# A nanobody against a mixed polar and nonpolar site on a cyclic nucleotide-binding protein

A surface that mixes charged and oily side chains poses a chemical problem: a binder must cover the nonpolar patches without leaving polar groups cut off from water and unpartnered. This site, formed by helices, strands and loops of a cyclic nucleotide-binding protein from the Erythrobacter/Porphyrobacter group, is such a surface. All structures and changes in binding described here are computed predictions, not measurements.

Target sequence: MPLDEHDRAALSSLETGPVCARDARTDIAREGENPTVIRLLISGWACRYKDLPDGRRQIVGFFLPGDFCDLNIYILSELDHSIGALTAVRFYEIQPHQFHEVIDERPHLLRALLWHEMVSAGIQREWLLSIGQRSPLERLAHLFVELYYRLKAVGLATGLGFDLPITQNHLAEANGLSLVHLNRTLQEMRREELIELSDRQLRIVDLDRLKRVAMFNNNYLHFNR

Starting nanobody: EVQLVESGGGLVEAGGSLRLSCVASGLSVRNHNMAWFRQVPGQEREFVSHIYAANDNTYYADSVKGRFTISRDNAKNAMYLQMNELKPDDTAVYYCAAGSLLEYPLYDPENYPFWGQGTQVTVSS

The predicted pose of the binder on its target:
Amino acid sequence: MPLDEHDRAALSSLETGPVCARDARTDIAREGENPTVIRLLISGWACRYKDLPDGRRQIVGFFLPGDFCDLNIYILSELDHSIGALTAVRFYEIQPHQFHEVIDERPHLLRALLWHEMVSAGIQREWLLSIGQRSPLERLAHLFVELYYRLKAVGLATGLGFDLPITQNHLAEANGLSLVHLNRTLQEMRREELIELSDRQLRIVDLDRLKRVAMFNNNYLHFNR
Amino acid sequence: EVQLVESGGGLVEAGGSLRLSCVASGLSVRNHNMAWFRQVPGQEREFVSHIYAANDNTYYADSVKGRFTISRDNAKNAMYLQMNELKPDDTAVYYCAAGSLLEYPLYDPENYPFWGQGTQVTVSS
Repeated sequence: MPLDEHDRAALSSLETGPVCARDARTDIAREGENPTVIRLLISGWACRYKDLPDGRRQIVGFFLPGDFCDLNIYILSELDHSIGALTAVRFYEIQPHQFHEVIDERPHLLRALLWHEMVSAGIQREWLLSIGQRSPLERLAHLFVELYYRLKAVGLATGLGFDLPITQNHLAEANGLSLVHLNRTLQEMRREELIELSDRQLRIVDLDRLKRVAMFNNNYLHFNR
Repeated sequence: EVQLVESGGGLVEAGGSLRLSCVASGLSVRNHNMAWFRQVPGQEREFVSHIYAANDNTYYADSVKGRFTISRDNAKNAMYLQMNELKPDDTAVYYCAAGSLLEYPLYDPENYPFWGQGTQVTVSS
């Protein structure tokens, strides 16, 4: 992404304002609310989710450190989904008018943000493919490879290991599985020596092997410069 | 206005220790990826160490691993570099830098929007 010095300075100004914190397992914003701020995640994991009226929940995306949690409010006026803290989180709160001032008249910055949204949409399409066509084992394998690459890109992976500070219930809600089925699948992955998982730390034993199980194609992540 | 002010440099004999400090204003060291770089005149800035805002994980260049320790004190809005077992090759101007949550990798100095003025460290043999 070819940002010049002025674009970078403007973008960096968003990281000097107020910081907010939320406890694990609390909502940051609720479906139906009029959004008031844009959020840039500093630490912790958050998610985009929707609930059915009977209380069943689907997590439809994770927000990791460095992600904007909700750029929808830059253009849209009402949240069609909720944003929840999966862990304790800290994030910058950015007023929409401040965001407009930064990106107005900066076409390279707008293109970079559009790029991020297009990648986010690609991740959502891949999750749809997984839920629709992959087996439970393949879904979890795919998710763990995807998380590895996303965390590696922001320096939060060491070797083939990374923090997985979310619960099995969160994983179940992301993969469209019952908690029982998720637990069974994780046990299978450990028996097959595909992963090591303990103390909220995940280690991929053999990346190429896990990618083959997942039928993973990284073309949707676009990490190349 | 963001300002990063380094201190604690000086002259030290080989094998000695120094502790560098970086005090920030206009930003919070807790909420930024923070780094130390160093530069010998006529050479490009060299990565030394960084600490992640997301989880306080630390990373070190191979040349300093095991000898240097990066840390921060959120209450004082300061970052530190403890330098032990100093070698003449460690002689340089040391810079404090604050990164963006949006720019990676963190070992590349071009990904740091904020810099201090530097503090001289000289290691005599």

Numbering is sequential along each chain, without an antibody scheme. Each step makes one or more swaps in the parent, the best design so far.

## CDR3 at the helix and strands

Step 1 is E103L, and versus the parent this variant is probably a far stronger binder. Glu103 in CDR3 lies against the target's helical Arg8 and forms a salt bridge with it; Leu103 keeps only the close contact. Exposed salt bridges often repay little of the cost of shedding water, so covering the arginine's hydrocarbon stem may be worth more. The swap is carried forward.

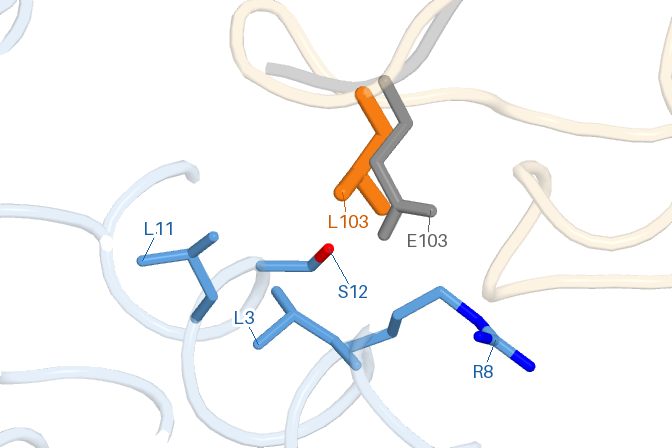
E103L beside target Leu3, Arg8, Leu11 and Ser12, with the old side chain gray, the new one orange and target residues blue. Each close-up shows one of several predicted models, with close polar atoms joined by dashes; the description keeps to bonds found in a majority of the models.

With L101Y in step 2, the binder's hold is predicted to loosen sharply. Leu101 sits against target Glu15, Leu40, Ile42 and Tyr92, and its backbone hydrogen-bonds to Glu15. The tyrosine variant cannot be placed reliably on the target, perhaps because a rigid, hydroxyl-tipped ring does not fit this largely nonpolar niche. Leucine stays.

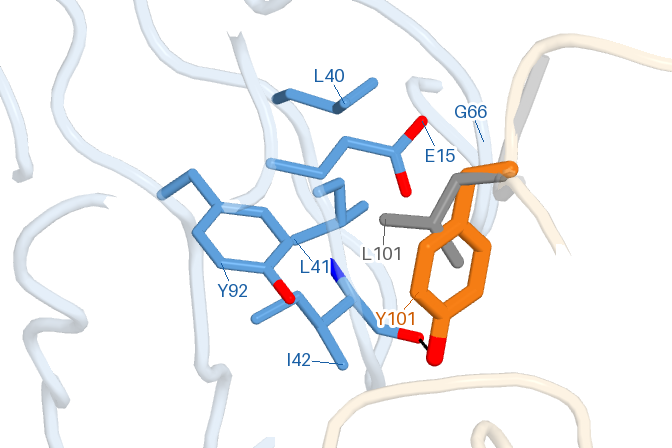
L101Y among target Glu15, Leu40, Ile42 and Tyr92.

## CDR2 and CDR3 along the central surface

The predicted outcome of A53F, step 3, is a large loss of binding. Ala53 in CDR2 hydrogen-bonds through its backbone to target Arg90, whereas the phenylalanine variant has no dependable bound structure. With the main chain so near the target, there may be no room for a ring. Alanine is retained.

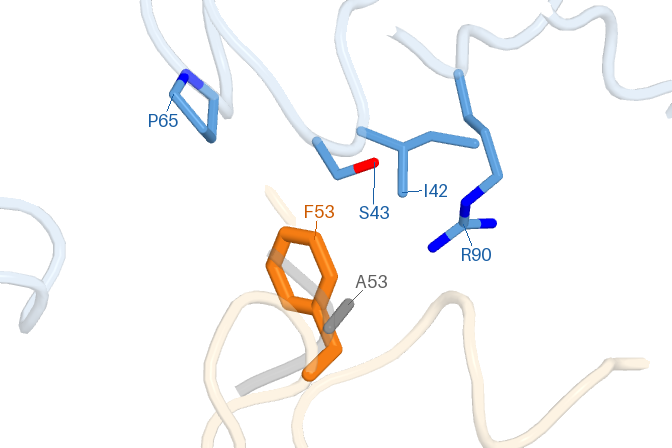
A53F near target Ile42, Ser43, Pro65 and Arg90.

In step 4, the L102F variant is probably a weaker binder than the parent. Leu102 in CDR3 rests on target Leu11, Leu40 and Phe68; phenylalanine touches these and also reaches Glu15. The added contact brings no benefit, possibly because the ring crowds that carboxylate or follows the patch less closely. The swap is dropped.

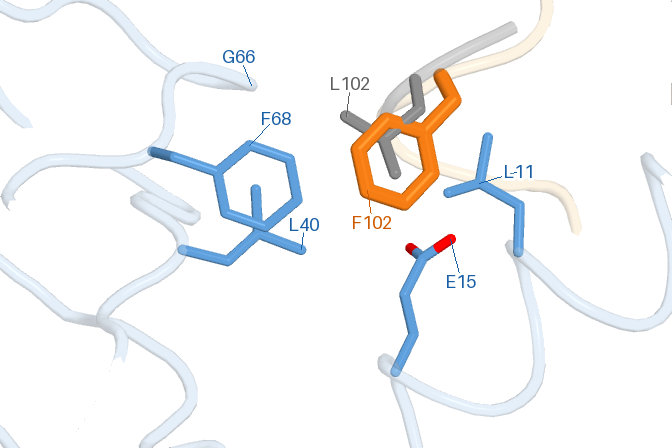
L102F with target Leu11, Glu15, Leu40 and Phe68.

Once A54N is present, in step 5, the hold is expected to loosen greatly. Ala54 in CDR2 nestles against the target's loop residues Pro65 and Leu156. Asparagine adds contact with Ser43 and a hydrogen bond to the Gly44 backbone, but these apparently fail to offset lodging a larger, polar group in a confined spot. Ala54 remains.

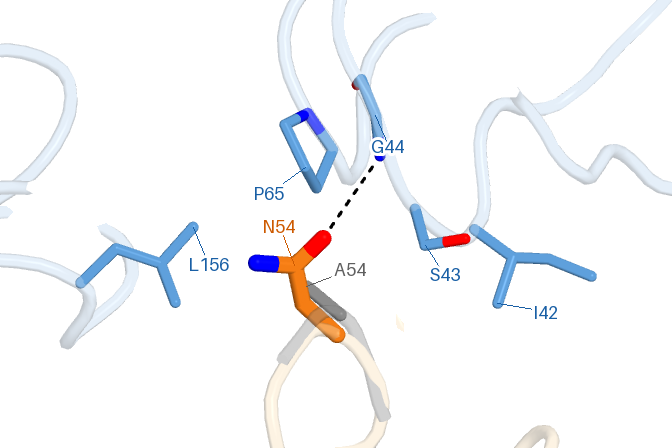
A54N beside target Ser43, Gly44, Pro65 and Leu156.

## CDR1 beside Arg90

Step 6, R30S, yields no real change in predicted binding. The binder's Arg30 lies against the target's Arg90, bringing two positive charges together. Serine removes the repulsion and the side-chain contact, and its backbone hydrogen-bonds to Arg90. These effects may cancel, or each may be small. The parent is kept.

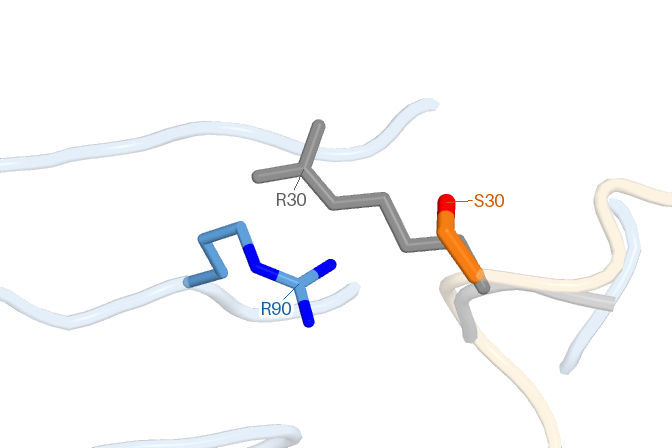
R30S next to target Arg90.

Step 7 combines R30E/L101F/P109G/E110G, and this variant is probably much weaker than the parent. Glu30 touches target Arg90 without forming a salt bridge. Phe101 keeps the backbone bond to Glu15 and the contacts with Ile42 and Tyr92, but trades packing against Glu15 and Leu40 for Gly66. Position 109 has no lasting target contact either way, and Gly110 preserves a backbone bond to Arg8. A misfitting ring or a CDR3 slackened by glycines could be responsible, but the swaps cannot be separated. None is kept.

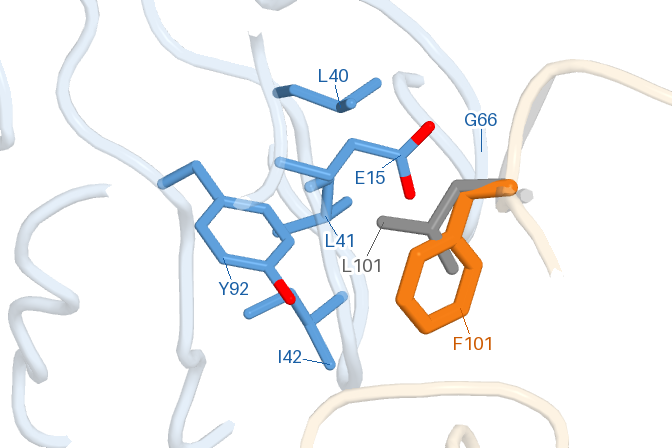
L101F among target Glu15, Leu40, Ile42, Gly66 and Tyr92.

## CDR2 and the Leu156 loop

With Y52T in step 8, the hold is predicted to tighten. Tyr52 lies on target Gly155 and Leu156 and hydrogen-bonds to the Gly155 backbone; threonine keeps the packing without the bond. Nearby, the binder's Asn57 gains hydrogen bonds to the Gly155 backbone and Thr158, and Ala54 reaches Ser43, although His32 loses its bond to the Glu15 backbone. The smaller side chain seems to let CDR2 settle closer. This variant becomes the parent.

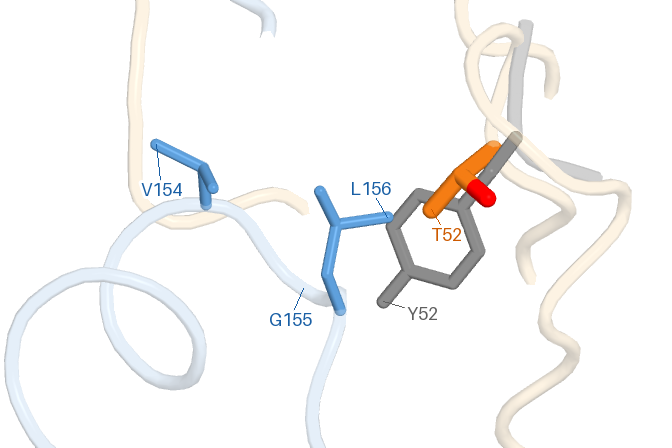
Y52T against target Val154, Gly155 and Leu156.

The computed outcome of step 9, A54V/N57D/S100M/L101A, is a large loss of binding. No trustworthy complex emerges, so explanations rest on the parent's contacts. Valine enlarges position 54, aspartate cannot donate hydrogen bonds as Asn57 can, methionine lacks the Ser100 hydroxyl that bonds to target Glu15, and alanine would leave the niche at 101 mostly empty. Any of these could contribute, and all are discarded.

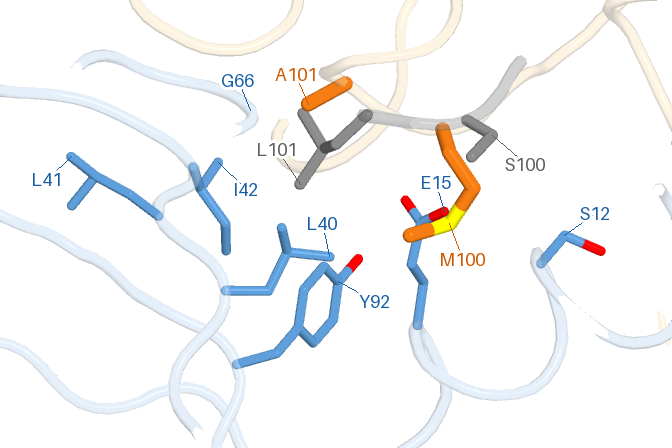
L101A and S100M, laid onto the parent's pose, near target Ser12, Glu15, Leu40, Ile42 and Tyr92.

Step 10 introduces R30Q/N57I/L101I/Y107D, probably giving a stronger binder than the parent. Gln30 stays against target Arg90 without a like charge and adds a backbone hydrogen bond to it. Ile57 exchanges the bonds to Gly155 and Thr158 for nonpolar contact with Leu156. Ile101 keeps Leu40, Ile42, Tyr92 and the backbone bond to Glu15, but no longer presses against that glutamate. Neither residue at 107 engages the target steadily. No single swap can be credited, and all four are carried forward.

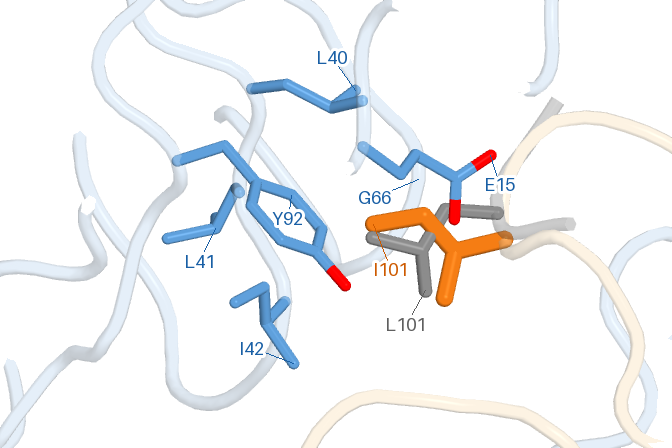
L101I among target Glu15, Leu40, Ile42 and Tyr92.

## CDR3 around Glu15 and CDR2 near Pro65

With the reversal I101L in step 11, predicted binding holds about level. Leucine regains packing against target Glu15 and otherwise matches isoleucine's contacts. The niche appears to accept either isomer, which suggests that the gain in step 10 comes from the other swaps. Ile101 stays.

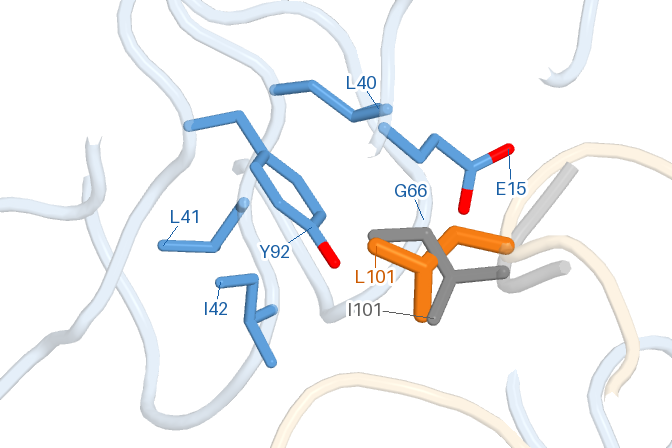
I101L with target Glu15, Leu40, Ile42 and Tyr92.

For S100Y, step 12, the predicted outcome is a large loss of binding. Ser100 hydrogen-bonds to target Glu15, whereas tyrosine merely leans on Glu15 and Ser12. The binder's Leu102 gains a backbone bond to Glu15, but its Pro113 loses contact with Ser12. The ring plausibly displaces CDR3 from the helix while depriving the carboxylate of a well-placed hydroxyl. Serine is retained.

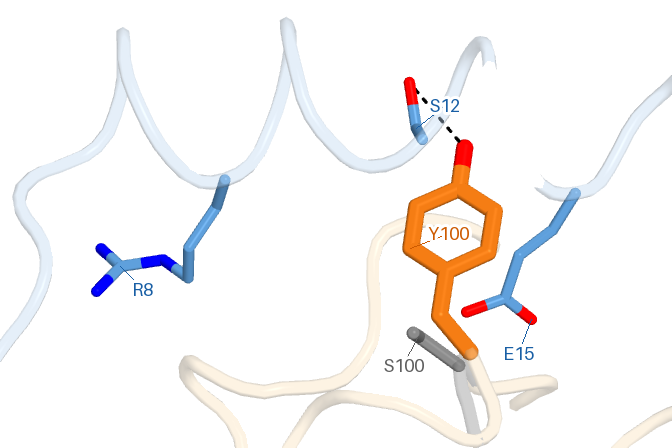
S100Y beside target Arg8, Ser12 and Glu15.

Step 13 is A54L/I57Y/L102Q/L103A, probably a much weaker binder than the parent. Its placement on the target is too uncertain to read contacts from. The swaps add bulk at 54 and 57, both beside target Leu156, put an amide where Leu102 meets Leu11, Leu40 and Phe68, and shorten the side chain covering Arg8. This step cannot apportion the loss, and the set is dropped.

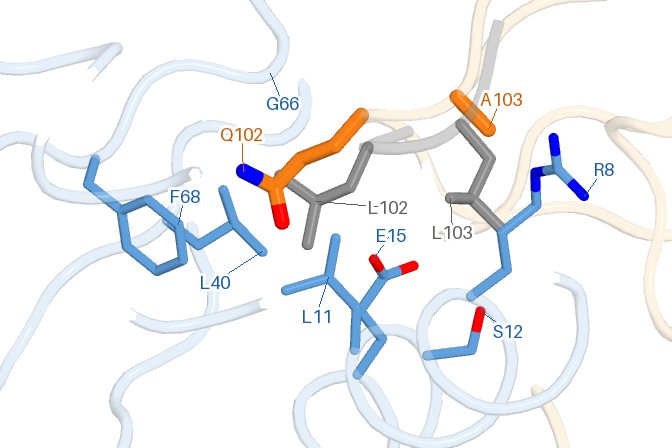
L102Q and L103A near target Arg8, Leu11, Leu40 and Phe68.

With A54L alone, in step 14, the hold is expected to loosen sharply. Ala54 touches target Ser43, Pro65 and Leu156; leucine retains only Ser43, and the binder's Gln30 loses its backbone bond to Arg90. Since polar asparagine and nonpolar leucine both fare badly here, size is the likely limit. This swap could suffice to explain step 13, though it does not clear the others. Alanine stays.

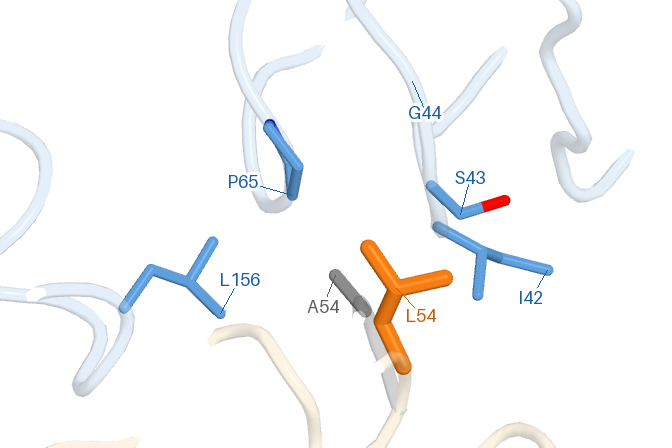
A54L beside target Ile42, Ser43, Pro65 and Leu156.

## The interface as a whole

The best design comes from step 10 and carries R30Q/Y52T/N57I/L101I/E103L/Y107D. It is predicted to bind far better than the starting nanobody, with a confidently modelled interface.

Final sequence: EVQLVESGGGLVEAGGSLRLSCVASGLSVQNHNMAWFRQVPGQEREFVSHITAANDITYYADSVKGRFTISRDNAKNAMYLQMNELKPDDTAVYYCAAGSILLYPLDDPENYPFWGQGTQVTVSS

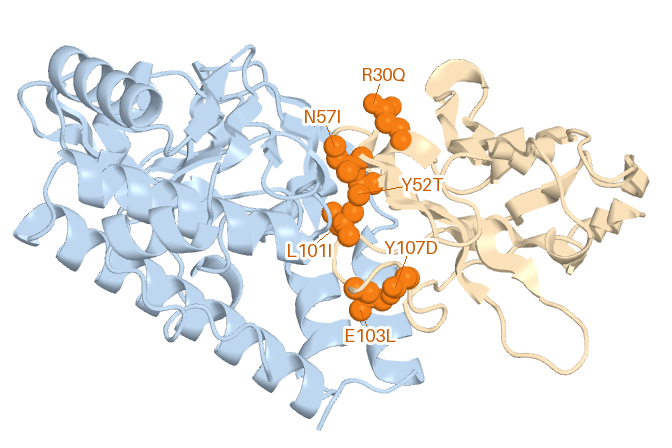
The final complex, with the target pale blue, the binder pale orange and side chains that differ from the start as orange spheres.

The predictions favor an aliphatic stretch in the binder's CDR3: isoleucine or leucine at 101 against target Leu40, Ile42 and Tyr92, leucine at 102 against Leu11, Leu40 and Phe68, and leucine rather than glutamate at 103 against Arg8. Beside it, Ser100 supplies a small hydrogen-bond donor for target Glu15. In the final model, the binder's Glu110 forms a salt bridge with Arg8, and its Asn31 and His32 hydrogen-bond to target Tyr92, with Asn31 also bonding to Arg90; none of these three is tested alone.

In CDR2, the predictions favor compact residues: threonine at 52 against target Leu156, and alanine at 53 and 54. Ile57 and Gln30 are compatible with the best predicted binding, though their individual contributions are unresolved. The changes to avoid are aromatic rings at 53 and 100 to 102, and added bulk at 54, even where the larger side chain makes new contacts.